# Nanobody substitutions against the carrier domain of tyrocidine synthase 2

The target was the carrier domain of tyrocidine synthase 2 from Brevibacillus parabrevis.

Target sequence: APTTELEQKLVAIWEQILGVSPIGIQDHFFTLGGHSLKAIQLISRIQKECQADVPLRVLFEQPTIQALAAYVEGGE

Starting nanobody, numbered sequentially along the chain: QGQLVESGGGLVQPGGSLRLSCADAGDNFSKYAMAWYRQAPGKERELVARIDTEGRTAYADFVKGRFTISRDNAKSTLYLQMNSLKPEDTAMYYCAREVWITPALVEFYWGQGTRVTVSA

Computed backbone of the complex, before any changes:
Amino acid sequence: APTTELEQKLVAIWEQILGVSPIGIQDHFFTLGGHSLKAIQLISRIQKECQADVPLRVLFEQPTIQALAAYVEGGE
Amino acid sequence: QGQLVESGGGLVQPGGSLRLSCADAGDNFSKYAMAWYRQAPGKERELVARIDTEGRTAYADFVKGRFTISRDNAKSTLYLQMNSLKPEDTAMYYCAREVWITPALVEFYWGQGTRVTVSA
């Protein structure tokens, strides 16, 4: 379950982009119908709604909400 | 090849029901998350439902409430119960096994598909 405000935002964004629910913070983007176009849309939405620039490579290397939240919060 | 064999498709009237089955002849069925995808002519293959090894499920918005994914690990079989079928559900339905190449990289092993046609 999401445990932070950022994780909760990311769950909502993922559900909107993927059209799939429920989404857990350890679920992998690409097992939930994700693909390159949706990945680009996701990064754009995170920039707009979370004021964070996440490189596309981070999503491909660590494709979970938990990992993305950690990246955004810690600059990883 | 072809370790995943789908069945249960057919022609059905709107509002009808079908139960799809996917028999996995491979080893270690219980260790794999599984999913149903569908592809209508001229459209991209899209996720319908996913079930992980712990039994947690996720559904596409377009089918939530009408379809139920389930698995029987003792019979190495994945199921999709499809109720309240609509013409828009007409598609080839594929069983997929998630195959993890690395902790971050998943590939899919696909069955041959079973056709579902919903028309009056």

Every structure and binding outcome described here was computed, not measured.

## Alanine 58 to phenylalanine and tryptophan 100 to histidine

This candidate was predicted to bind far more weakly than the start, which remained the incumbent. Originally, Ala58 in the binder's CDR2 grazed target Val20, Ser21, Pro22 and Leu32, while Trp100 in CDR3 lay against target His28 and Thr31. Crowding at 58 or lost packing at 100 could have been responsible, but the complex could not be modelled reliably.

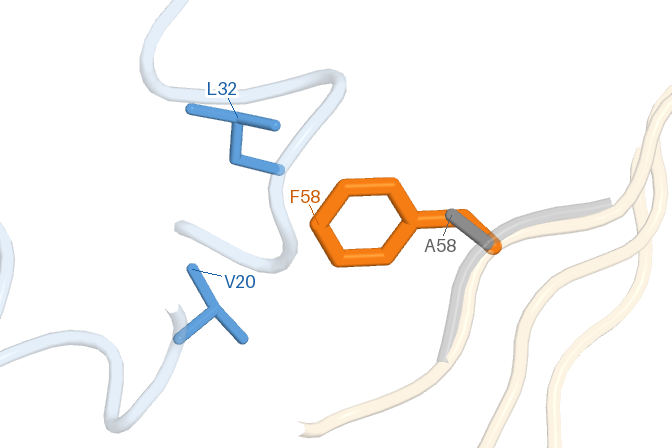
Alanine 58 to phenylalanine, with the old binder overlaid on the new pose, the old side chain gray, the new one orange, and target Val20 and Leu32 blue. Here and below, any dashes link polar atoms that lie close in one sampled model; the text counts only contacts that most of the models share.

## Arginine 50 to asparagine and tryptophan 100 to glutamine

Predicted binding was far weaker with these two amides. Binder Arg50 and Trp100 had both rested against target Thr31, so shortening them may have left it poorly covered. No dependable placement emerged to test that idea.

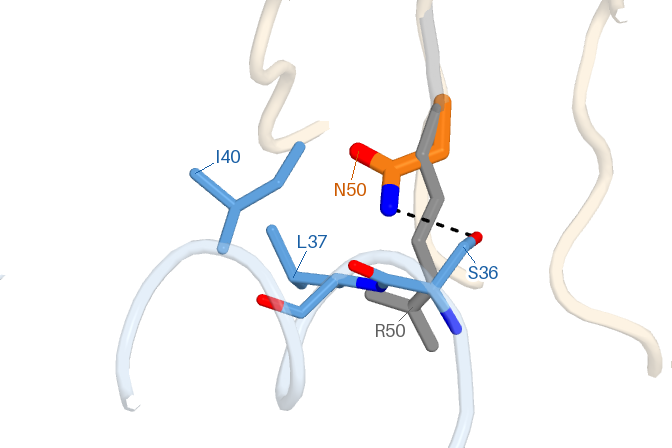
Arginine 50 to asparagine, with the old binder overlaid on the new pose and target Ser36, Leu37 and Ile40 drawn.

## Phenylalanine 108 to methionine

Methionine at this CDR3 position was predicted to diminish binding. Binder Phe108 had only brushed target Phe30 and Thr31, but Met108 kept no consistent contact. A rigid ring probably suited that partly aromatic patch better than a flexible chain.

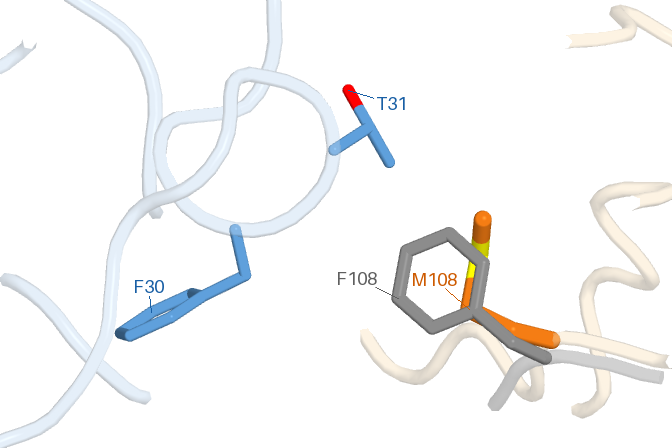
Phenylalanine 108 to methionine, with target Phe30 and Thr31.

## Alanine 58 to valine

The modelled interface improved with valine, and this candidate became the incumbent. Where alanine had hardly reached, Val58 sat against target Val20, Ser21 and Leu32, suggesting that its extra methyl groups filled a small hydrophobic gap. Binder Arg56 also gained a hydrogen bond to the backbone of target Pro22, although binder Leu47 lost contact with target Val20.

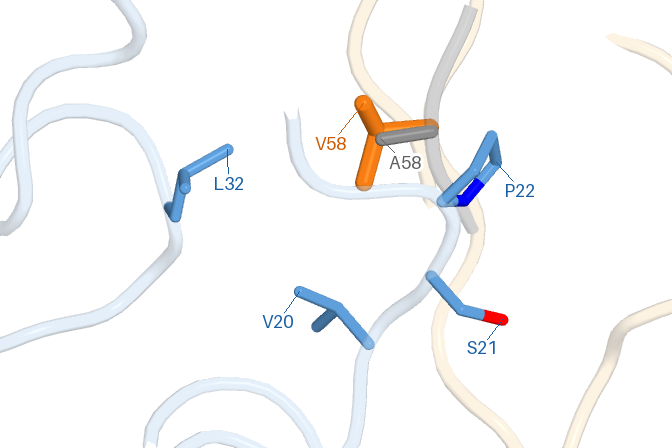
Alanine 58 to valine, with target Val20, Ser21, Pro22 and Leu32.

## Arginine 56 to tyrosine

The Tyr56 candidate was inferior by the score. Tyrosine preserved this CDR2 position's hydrogen bond to the backbone of target Pro22 but, being neutral, could not keep the salt bridge with target Asp27. That loss apparently outweighed new packing of binder Ala104 against target Glu61 and Pro63.

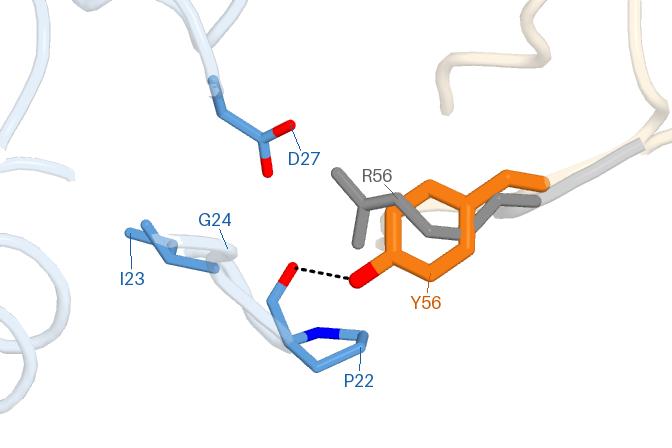
Arginine 56 to tyrosine, with target Pro22, Ile23, Gly24 and Asp27.

## Tyrosine 59 to glutamine

Glutamine left predicted binding about the same and was not adopted. Both residues made a backbone-to-backbone hydrogen bond with target Ser21, which plausibly explains why the side chain mattered little. Contacts gained elsewhere brought no clear benefit.

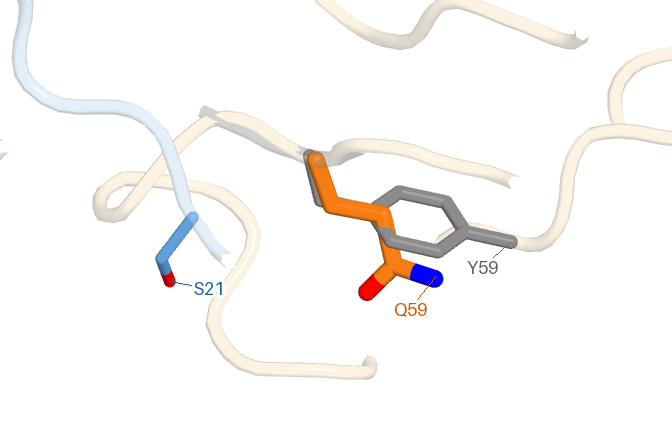
Tyrosine 59 to glutamine, with target Ser21.

## Valine 58 to glutamine

With Gln58, the modelled interface deteriorated. Glutamine lay against target Ser21, Pro22 and Leu32 and hydrogen-bonded to target Asp27, but gave up valine's contact with Val20. Binder Arg56 lost both its hydrogen bond and its salt bridge, so the longer polar chain may have displaced a more useful neighbour.

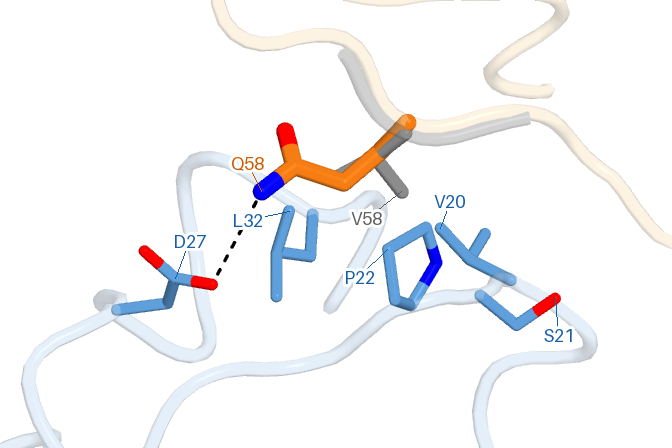
Valine 58 to glutamine, with target Val20, Ser21, Pro22, Asp27 and Leu32.

## Tyrosine 32 to asparagine

The Asn32 candidate was predicted to bind more tightly and became the incumbent, retaining Val58. Neither residue at this CDR1 position had a lasting contact with the target, so the contacts did not explain the gain.

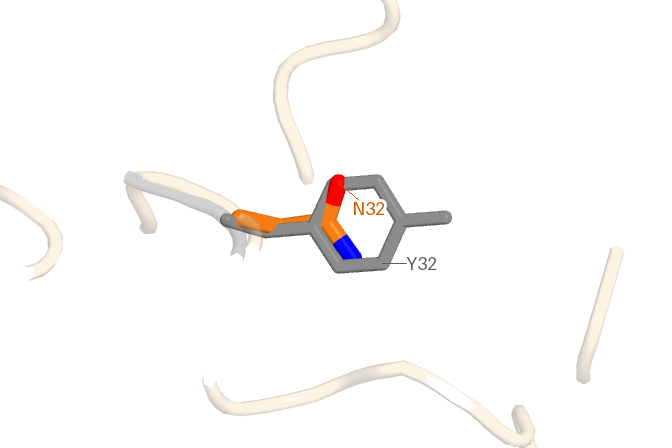
Tyrosine 32 to asparagine, with no target residue close enough to draw.

## Alanine 33 to glycine and tryptophan 100 to phenylalanine

Together these substitutions were predicted to boost binding, and both were carried forward. Binder position 33 stayed out of steady contact, while Phe100 covered target His28 and Thr31 as tryptophan had.

Around them, binder Arg50 gained a hydrogen bond to target Thr31, binder Ala104 met target Pro63, and binder Phe108 took over from Val106 against target Phe30. A smaller ring or a more flexible CDR1 may have let the loops settle, but neither substitution was tested alone.

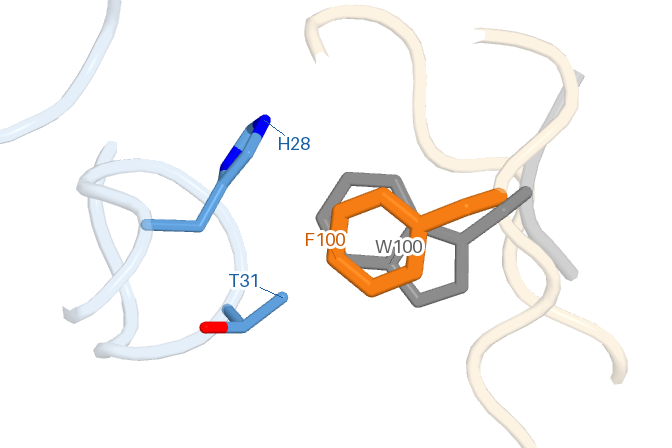
Tryptophan 100 to phenylalanine, with target His28 and Thr31.

## Asparagine 32 to histidine and phenylalanine 108 to proline

Predicted binding was weaker with this pair. Binder position 32 remained off the interface, and Pro108 lost the ring's packing against target Phe30 and Thr31. That echoed the methionine result, although His32 could also have contributed.

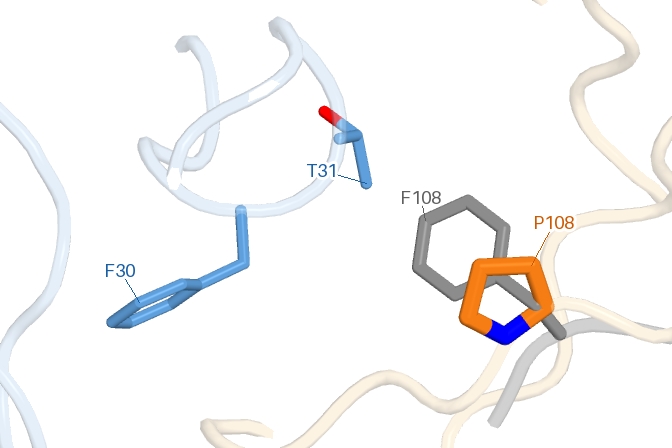
Phenylalanine 108 to proline, with target Phe30 and Thr31.

## Lysine 31 to tyrosine and glycine 33 to alanine

This candidate was slightly inferior by the score. Neither CDR1 position engaged the target before or after, so the effect was probably indirect. Among the losses were binder Arg50's hydrogen bond to target Thr31 and binder Phe108's packing against target Phe30.

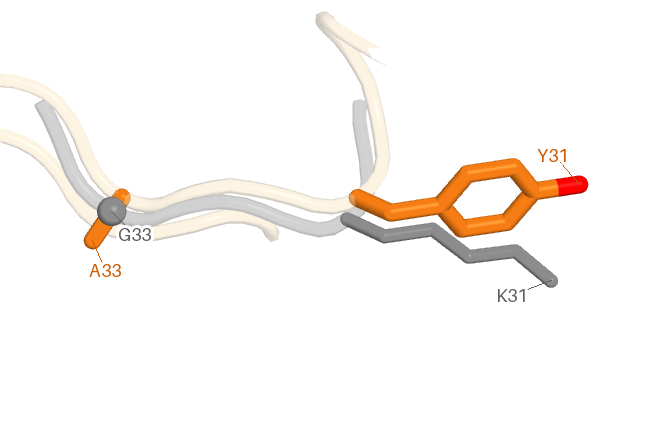
Lysine 31 to tyrosine and glycine 33 to alanine, with no target residue near enough to show.

## Phenylalanine 100 to leucine and phenylalanine 108 to isoleucine

The modelled interface deteriorated sharply without the two rings. Binder Leu100 only skimmed target His28, binder Ile108 only skimmed target Phe30, and neither retained the contact with target Thr31. Both replacements were hydrophobic, which suggests that this surface needed the reach and flat face of an aromatic ring at one or both positions.

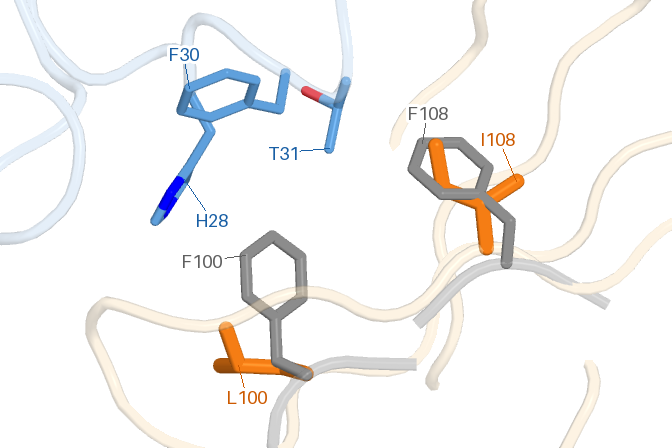
Phenylalanine 100 to leucine and phenylalanine 108 to isoleucine, with target His28, Phe30 and Thr31.

## Threonine 57 to leucine and glutamate 98 to asparagine

Predicted binding hardly changed with this pair, and the incumbent stayed. Like their predecessors, binder Leu57 grazed target Pro22 and binder Asn98 rested against target Thr31. Binder Arg50 left Thr31 and replaced Arg56 as the salt-bridge partner of target Asp27, apparently an even trade.

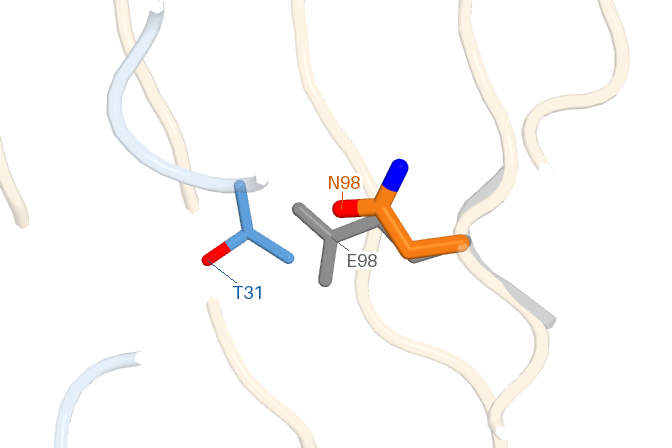
Glutamate 98 to asparagine, with target Thr31.

## Glutamate 98 to threonine

The Thr98 candidate was roughly level by the score and was not kept. Packing against target Thr31 persisted, and the binder's arginines made the same exchange at target Asp27. With two neutral replacements tolerated, the charge at binder position 98 seemed dispensable.

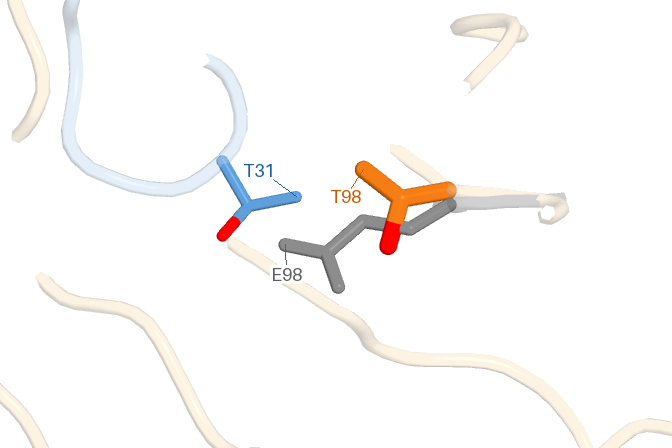
Glutamate 98 to threonine, with target Thr31.

## Arginine 50 to threonine and alanine 104 to valine

These substitutions were predicted to diminish binding greatly. Binder Arg50 had hydrogen-bonded to target Thr31, while binder Ala104 made a backbone hydrogen bond to target His28 and fitted against target Glu61 and Pro63. Lost reach or added bulk could have disrupted this, but the new arrangement was too uncertain to interpret.

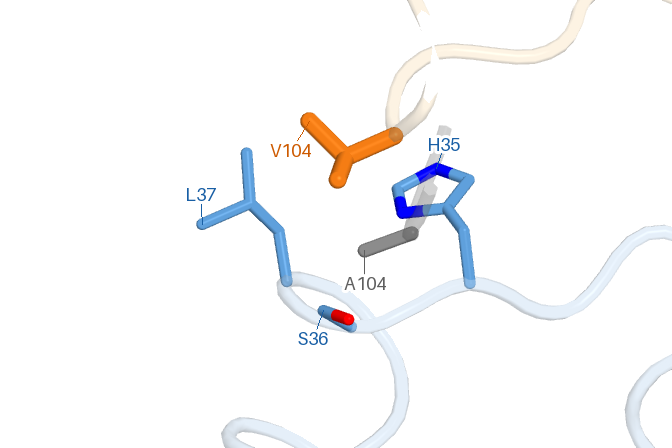
Alanine 104 to valine, with the old binder overlaid on the new pose and target His35, Ser36 and Leu37 drawn.

## Lysine 31 to leucine

With Leu31, the nanobody was predicted to bind more weakly. Neither lysine nor leucine held a contact with the target. Binder Ala104 lost its packing against target Pro63, but how that followed from a CDR1 substitution was unclear.

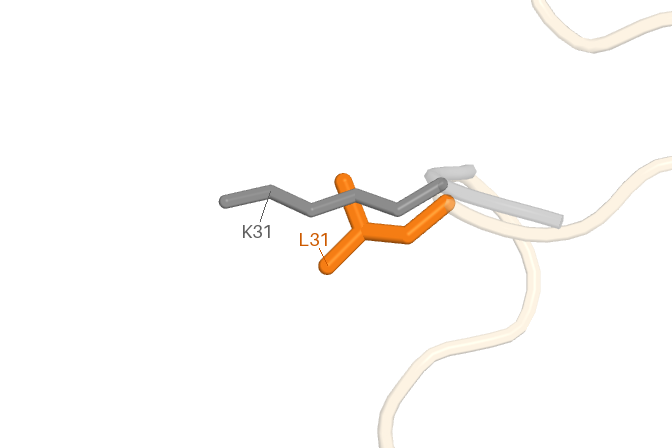
Lysine 31 to leucine, with no target residue within drawing range.

## Threonine 57 to tyrosine

Tyrosine made no appreciable difference to predicted binding, so threonine stayed. Despite its size, it merely brushed target Pro22, as threonine and leucine had, consistent with a tolerant position at the interface's edge.

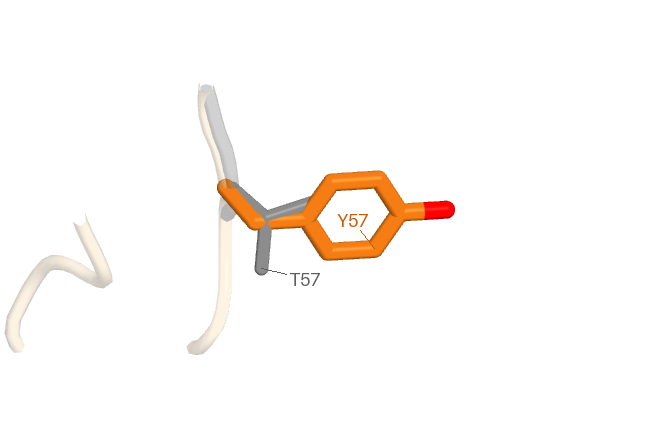
Threonine 57 to tyrosine, with no target residue close enough to draw.

## Arginine 50 to histidine and tyrosine 59 to threonine

This candidate was far inferior by the score and yielded no trustworthy complex. In the incumbent, binder Arg50 bonded to target Thr31 and binder Tyr59 to the backbone of target Ser21. Because position 59 had tolerated glutamine, losing arginine was the likelier cause, although threonine might have behaved differently.

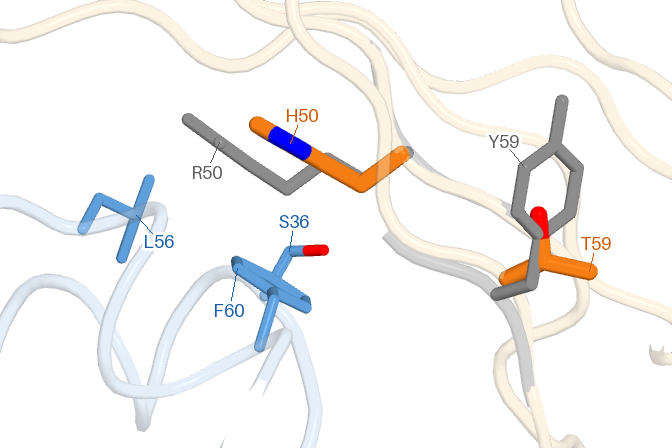
Arginine 50 to histidine and tyrosine 59 to threonine, with the old binder overlaid on the new pose and target Ser36, Leu56 and Phe60 drawn.

## Glycine 33 to alanine and glutamate 54 to aspartate

Predicted binding was essentially unchanged by this pair, and the incumbent stood. Neither binder position contacted the target consistently, before or after. The contacts gained when Gly33 and Phe100 arrived disappeared at no clear cost, a warning against crediting that earlier improvement to those contacts alone.

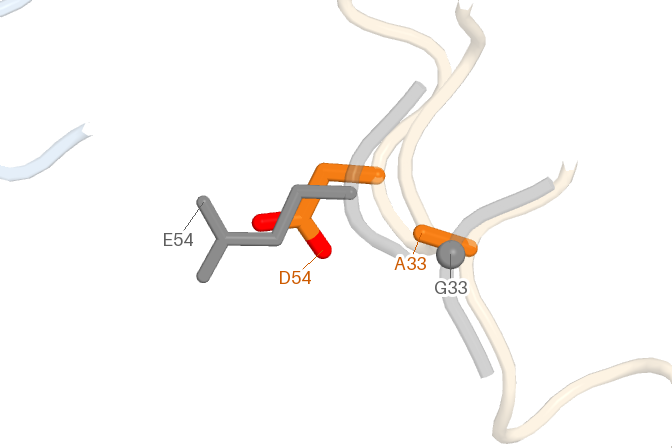
Glycine 33 to alanine and glutamate 54 to aspartate, with no target residue near enough to show.

## The final design and what the predictions favored

The best design combined alanine 58 to valine, tyrosine 32 to asparagine, alanine 33 to glycine and tryptophan 100 to phenylalanine. Its predicted binding was far stronger than the start's, and its interface was modelled with confidence.

Final sequence: QGQLVESGGGLVQPGGSLRLSCADAGDNFSKNGMAWYRQAPGKERELVARIDTEGRTVYADFVKGRFTISRDNAKSTLYLQMNSLKPEDTAMYYCAREVFITPALVEFYWGQGTRVTVSA

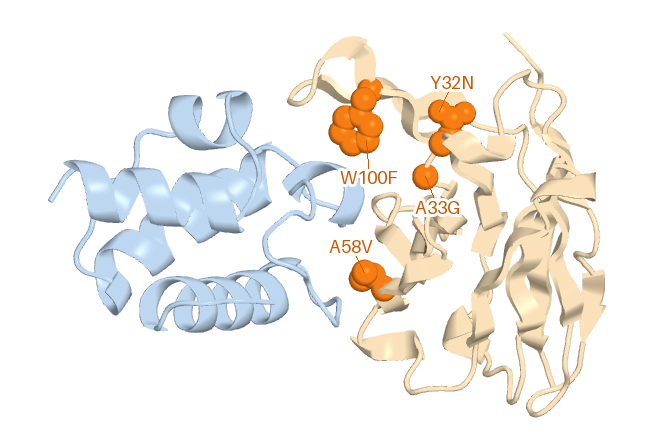
The final complex, with the target pale blue, the binder pale orange and side chains that differ from the start as orange spheres.

The predictions favored aromatic rings at binder positions 100 and 108, covering target His28, Phe30 and Thr31 alongside binder Ala104 and Val106. In CDR2 they favored a compact hydrophobic residue at 58 against target Val20 and Leu32, arginine at 56 opposite target Asp27, and arginine at 50 beside target Thr31. Binder Tyr59 and Asp61 added backbone hydrogen bonds to target Ser21 and Gly19, and binder Leu47 lay against target Leu32 and Gly33.

Binder positions 57 and 98 tolerated the replacements tried. CDR1 mattered without direct contact, with asparagine preferred at 32 and lysine at 31.

The models argued against glutamine at 58, removing the charge at 56, and trading the CDR3 rings for nonaromatic side chains. Every candidate that replaced Arg50, or put histidine, glutamine or leucine at 100, had far weaker predicted binding, though each carried a second substitution that may have shared the blame.